# Side-chain replacements in a minibinder against a Fusobacterium MORN repeat protein

The binder covers a surface of β-strands and adjoining loops on a MORN repeat protein from Fusobacterium. The strands expose aromatic, aliphatic and charged side chains, and the loops carry acidic and basic clusters. The 91-residue minibinder lays two helices across this surface. All structures and binding effects described here come from computation, not measurement.

Target sequence: MSELQIVRKKIQGDFFLEKSYKKGKLFYEALIYKDDYIGINYGYLEDELREETYINDNRIGMVIVNEKDKIYICTLDEKRREVGITVTYHNKSGRLAHEIDYLDDICMATNRIYKDSFIKNAPLIKNLEKRENINKKYCKKYYEFKHKKNILRIEKIYCKKTGKRVDFKAYKNNKLYGFREVRDDNGNIILRGSYLNNKKIGIWHEYENNKVKIKVAFDENEKFSGIYREFFPNGNIKEEKYYFQGKEIKANEK

Starting binder: SRELKKQMKRKLNRIVLEKKDEFKDASSSELFKKEVMIEQLIDETDAERSLKHFQKFVKKAKKVKTSEEFIEALKEIIEDLKELKEEEEKQ

Modelled complex:
Amino acid sequence: MSELQIVRKKIQGDFFLEKSYKKGKLFYEALIYKDDYIGINYGYLEDELREETYINDNRIGMVIVNEKDKIYICTLDEKRREVGITVTYHNKSGRLAHEIDYLDDICMATNRIYKDSFIKNAPLIKNLEKRENINKKYCKKYYEFKHKKNILRIEKIYCKKTGKRVDFKAYKNNKLYGFREVRDDNGNIILRGSYLNNKKIGIWHEYENNKVKIKVAFDENEKFSGIYREFFPNGNIKEEKYYFQGKEIKANEK
Amino acid sequence: SRELKKQMKRKLNRIVLEKKDEFKDASSSELFKKEVMIEQLIDETDAERSLKHFQKFVKKAKKVKTSEEFIEALKEIIEDLKELKEEEEKQ
């Protein structure tokens, strides 16, 4: 079993860009402040890109696992509980394979029956969803689930003309909670990211023409944190910056 | 201590990534969920006592030859740490 080769390059003061290599290939990278990971951490496996966010040495916000055939997305809160919508999509078709909707680690509903002992007794989403006409252009499917003193609401907004889902989001007690995905009327992805208590947290992706254009993370105060990247349409990095508490960290010129 | 827990969680993360890369048939979401459970349990238990179970896991992980064996190793440390947490909560 080969060990990883770890390299840290100072950016400024106590800020470092850490890269780990497996057999000479980039395997992991992250921004470091005083030995703590901040912002988006990238894992580069042979057939997979894994993205996750660290805030105060804690894994919080959206987690994306992009494999050859599918993409898995979930959200973690400050207690590492799964919150809101967890999805798996087929990468080629973009079709939803799995949806598991959580209220503070409790699986409240699923899109199909699972054999996993943690979720096998959850009700099916299709049996809970109500349909509501919004206007001539859009309709909504939604359900609410009350558990103790908390209310989970899942909302899906569809363009009636195309049948495409244009907004996919969850609320806890009327505040945005967990994963949100926005698409245009033709189904092209515009945004993916997560909320906790109405605040953007962790990884956010902005898209243009179904291609990621920006990857950035938000800290607990909704400020840019960690590695910021802009991309060309071909997927190459156009620009890379480093942030902490909303301020760009630049190489020391003095 | 906070530093010891941090070192265990970082080591765990790297082991899981390396094993997923080695065992391509393993479900990334399943491995990730177990990783997160272990991290939570490490945070909720005594660091030095958790380290003993973690060291046992690291040794077992080096010997696994299939994804199924690795998943069983993850399940074992999850159960060991759940038992430790229950013991500590009674005190």

Each variant is compared with the reference, the best design so far, which is initially the starting binder. Replacements always refer to the binder.

Variant 1. R14F replaces a helix 1 arginine that touches target L4 and Y28, pairs with target E18 and hydrogen-bonds to target Y37. The variant is predicted to bind far more tightly and becomes the reference. The phenylalanine sits against target L4, F27 and Y28, while binder N13 gains hydrogen bonds to target Y28 and R59. This largely nonpolar patch probably suits a hydrophobic side chain better than a charged one.

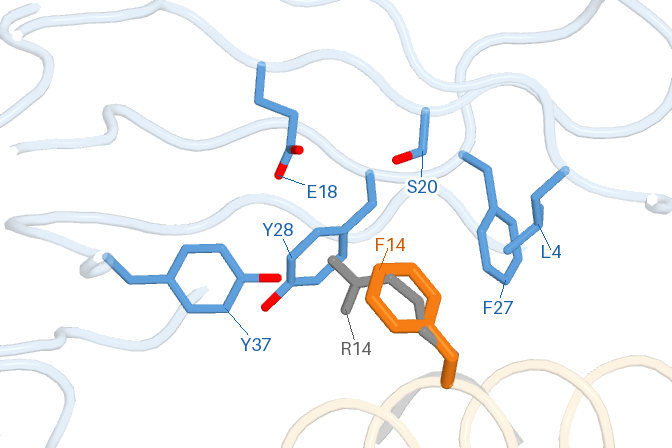
R14F beside target L4, F27 and Y28, with the old side chain gray, the new one orange and target residues blue. Dashes in these pictures mark polar contacts in a single prediction; a bond that most other predictions lack is treated as absent in the text.

Variant 2. R10S and S28Y replace an arginine that pairs with target D35 and D57 and touches Y37, and a helix 2 serine hydrogen-bonded to target E48. The computed result is a large setback. No reliable bound arrangement emerges, so contacts cannot show whether lost charge, added bulk or both are responsible.

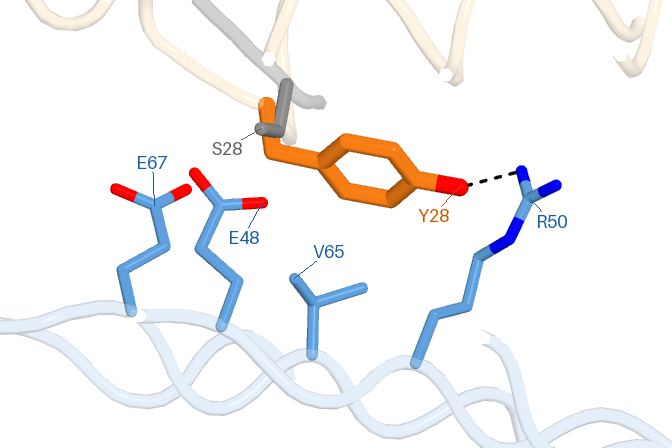
S28Y with target E48, R50, V65 and E67.

Variant 3. K6M replaces a helix 1 lysine that forms salt bridges with target D35 and D36, hydrogen-bonds to the D35 backbone and touches D57. Calculations indicate that it disfavors complex formation. Methionine still reaches target D35 and D57 but makes no polar bonds, and binder R10 loses its bridge to D35. This acidic loop appears to need a positive partner.

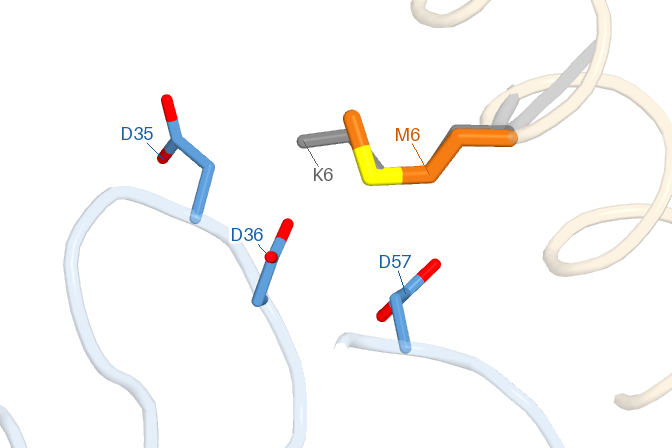
K6M with target D35, D36 and D57.

Variant 4. L17V, E18D and K20R alter helix 1, where the leucine contacts target F27, Y28, L45 and R50, the glutamate F27, and the lysine L45. Together they render the binder far less potent in predicted binding. The complex cannot be modelled with confidence, and the three effects remain unseparated.

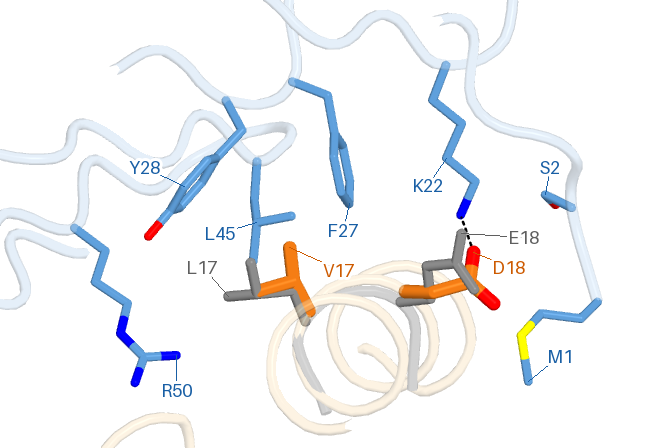
L17V and E18D with target K22, F27, Y28, L45 and R50.

Variant 5. E18M replaces the glutamate lying against target F27. The modelled interface is plausibly about as stable as before. Methionine adds contacts with target L4 and K22, but binder R2 loses a salt bridge to target D36, and binder N13 a hydrogen bond to target R59. Gains and losses may cancel, and the reference stays.

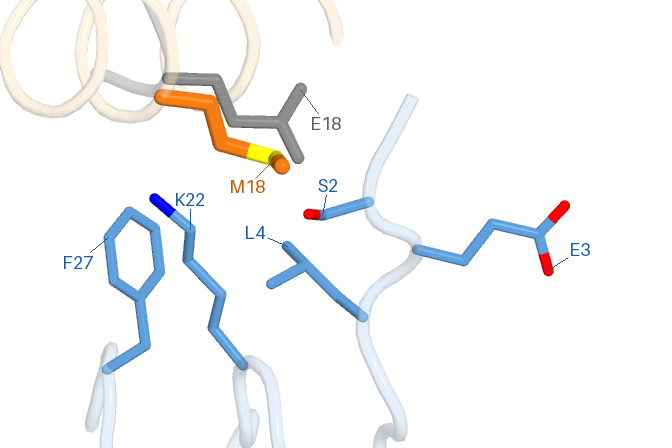
E18M with target L4, K22 and F27.

Variant 6. N13D and E35D replace an asparagine hydrogen-bonded to target Y28 and R59, and a helix 2 glutamate bridging target R50 and R59. Introducing them is expected to lower binding. Both aspartates pair with target R59, and binder D13 bonds to target Y54, but the links to Y28 and R50 disappear. The shorter acid at 35 may be unable to span both arginines, although either replacement could account for the loss.

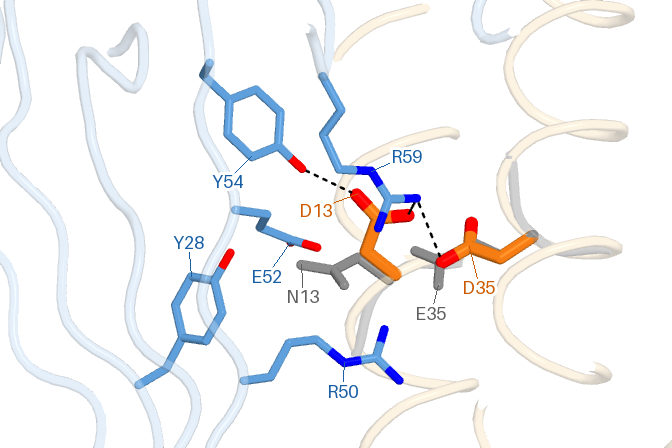
N13D and E35D with target Y28, R50, Y54 and R59.

Variant 7. D21I replaces an aspartate that pairs with target K22, touches L45 and hydrogen-bonds to the backbone of E46, close to that residue's negative charge. The variant is predicted to bind more loosely. Isoleucine rests on target F27, L45 and E46, but the lost polar bonds apparently outweigh both this packing and the relief of repulsion.

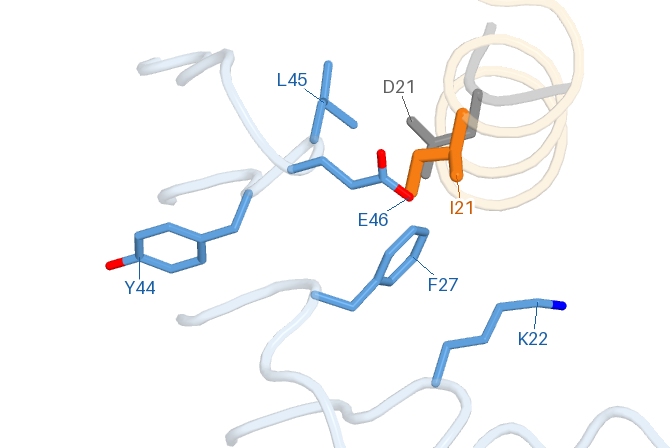
D21I with target K22, F27, L45 and E46.

Variant 8. L17S changes only the leucine seated among target F27, Y28, L45 and R50. The prediction is a large setback. Serine retains just the F27 contact, and binder N13 and F14 both lose their hold on target Y28. Leucine probably fills this site and helps position its neighbors.

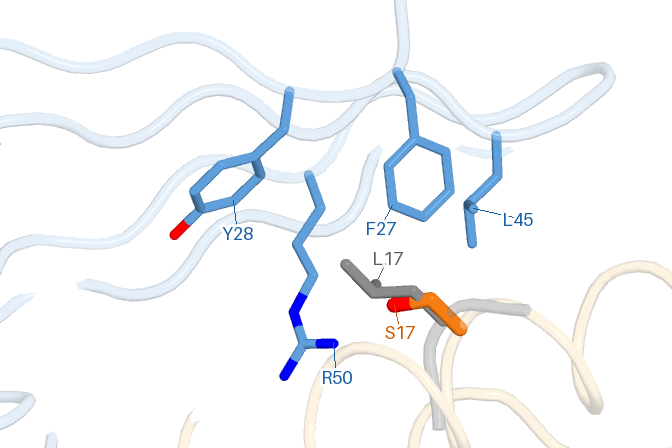
L17S with target F27, Y28, L45 and R50.

Variant 9. E3K, L17W and D43Q replace a glutamate near target D35, the same leucine, and an aspartate paired with target R80. Calculations indicate that the combination strongly disfavors complex formation. The lysine finds no lasting partner and the glutamine only grazes R80. Tryptophan reaches target G43 and Y44 but leaves Y28, as does binder F14. An oversized ring and a missing salt bridge are both possible causes.

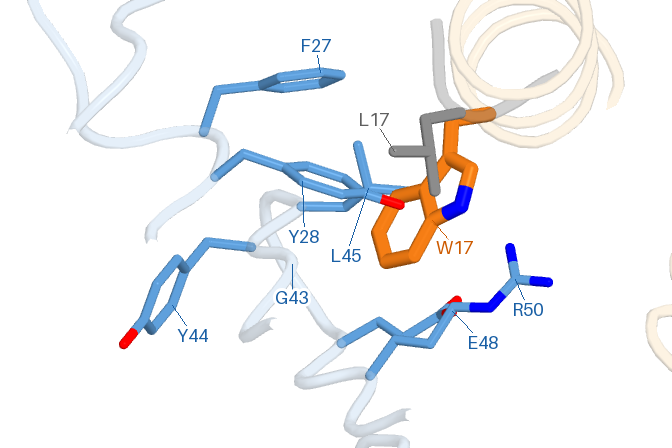
L17W with target F27, Y28, G43, Y44, L45 and R50.

Variant 10. E18L and Q40R replace the glutamate on target F27 and a helix 2 glutamine that touches target K79 and hydrogen-bonds to R80. They render the binder more potent in predicted binding, and both enter the reference. Leucine contacts target E3, L4, K22 and F27, while arginine lies against target R80 and pairs with D105. Broader packing, the new salt bridge or both may help, though similar packing by methionine in variant 5 brings no net gain.

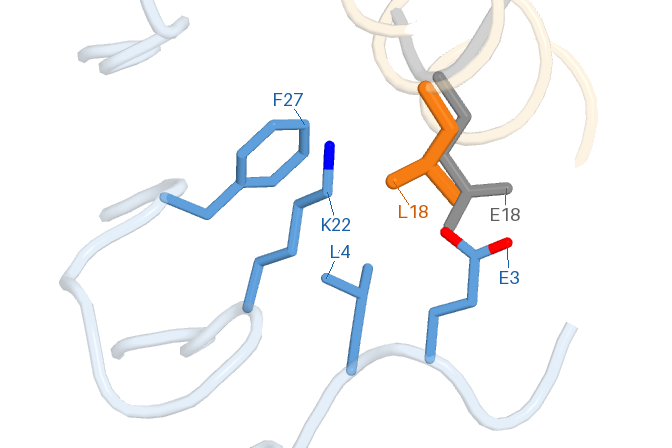
E18L with target E3, L4, K22 and F27.

Variant 11. N13T, F14L and S29T replace an asparagine bonded to target Y28, the phenylalanine on target L4 and Y28, and a serine against target Y72. The modelled interface is plausibly as stable as before, and the reference is kept. Binder T13 touches target Y28 and bonds to R59, the leucine covers target M1, L4 and Y28, and binder T29 stays on target Y72. Position 14 thus seems to tolerate an aliphatic side chain, at least in this combination.

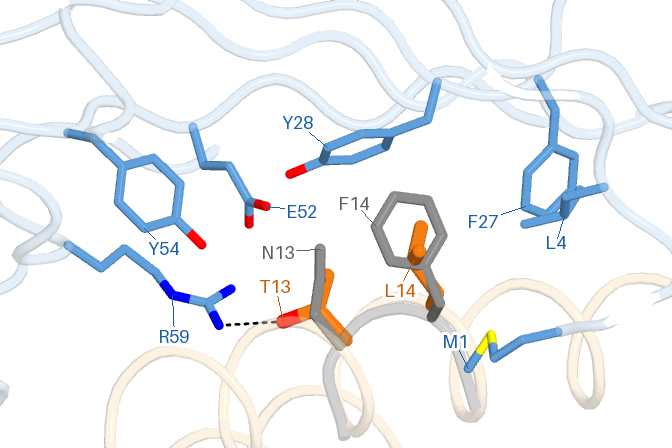
F14L and N13T with target M1, L4, Y28 and R59.

Variant 12. N13T and S29T, at the positions facing target Y28 and Y72, now accompany E39D, which shortens a glutamate paired with target R59 and R80. Introducing the three is expected to raise binding, and all are carried forward. Binder T13 again contacts target Y28 and R59, binder T29 adds hydrogen bonds to target E67, and the aspartate keeps both salt bridges. The added bonds may contribute, but this design differs from variant 11 at both 14 and 39, so no single replacement can be credited.

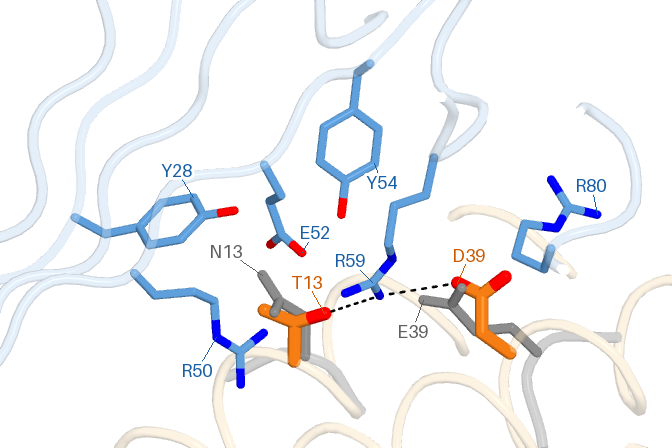
N13T and E39D with target Y28, R59 and R80.

Variant 13. K11T, L18Q and F32W replace a lysine on target M1, the leucine on target E3, L4, K22 and F27, and a phenylalanine on target R50, V63, V65 and Y72. The variant is predicted to bind much like the reference, which is retained. Threonine has no persistent contact, while glutamine keeps target L4 and F27 and bonds to the S2 backbone. Tryptophan trades target V65 for C74 and L76 and bonds to E52, perhaps offsetting the packing lost along helix 1.

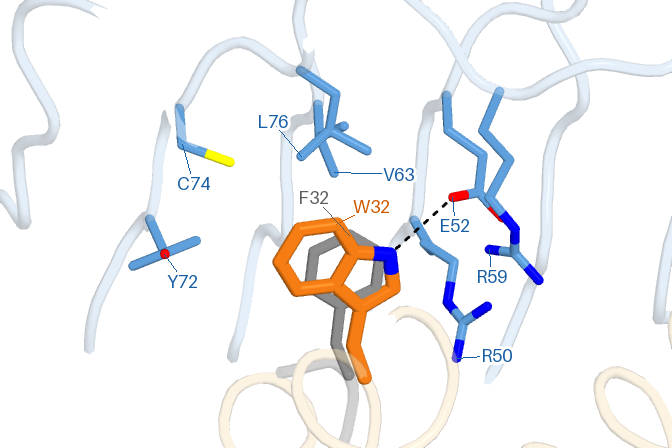
F32W with target R50, E52, V63, Y72, C74 and L76.

Variant 14. Q7H replaces a helix 1 glutamine that only brushes target D35. The computed change is neutral and is not kept. Histidine makes no stable contact with the target, suggesting that this position contributes little.

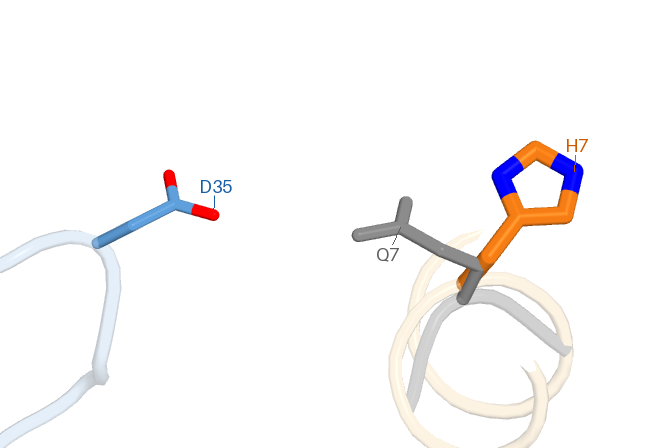
Q7H with target D35.

The best design overall is variant 12, carrying N13T, R14F, E18L, S29T, E39D and Q40R. It is predicted to bind far better than the starting binder, and its interface is modelled with confidence.

Final binder: SRELKKQMKRKLTFIVLLKKDEFKDASSTELFKKEVMIDRLIDETDAERSLKHFQKFVKKAKKVKTSEEFIEALKEIIEDLKELKEEEEKQ

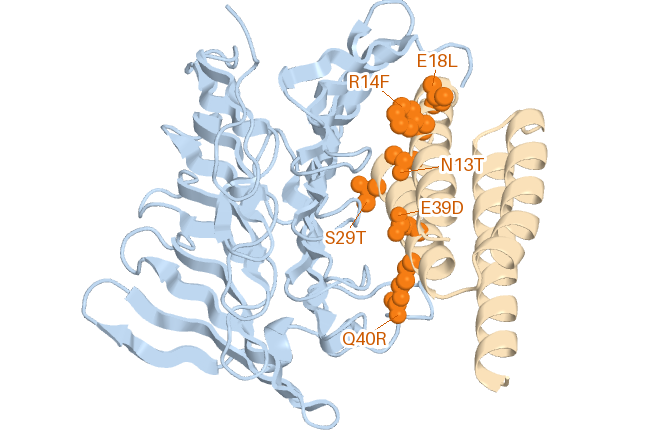
The final complex, with the target pale blue, the binder pale orange and side chains that differ from the start as orange spheres.

The predictions favor a hydrophobic center on helix 1, facing target L4, F27 and Y28. The clearest support is for a nonpolar residue such as phenylalanine at binder position 14 and for leucine at 17. On either side they favor complementary charges: lysine at 6 for target D35 and D36, and aspartate at 21 for target K22.

Support elsewhere comes from contacts and combined replacements. It points to arginine at binder positions 10 and 40, threonine at 13 and 29, an aromatic ring at 32, and acids at 35, 39 and 43 facing target R50, R59 and R80. Position 18 accepts leucine but appears tolerant. The predictions argue against serine at 17 and against trading the salt bridges at 6 or 21 for nonpolar contact. Valine or tryptophan at 17, and serine at 10 with tyrosine at 28, also warrant caution, although each appears only alongside other replacements.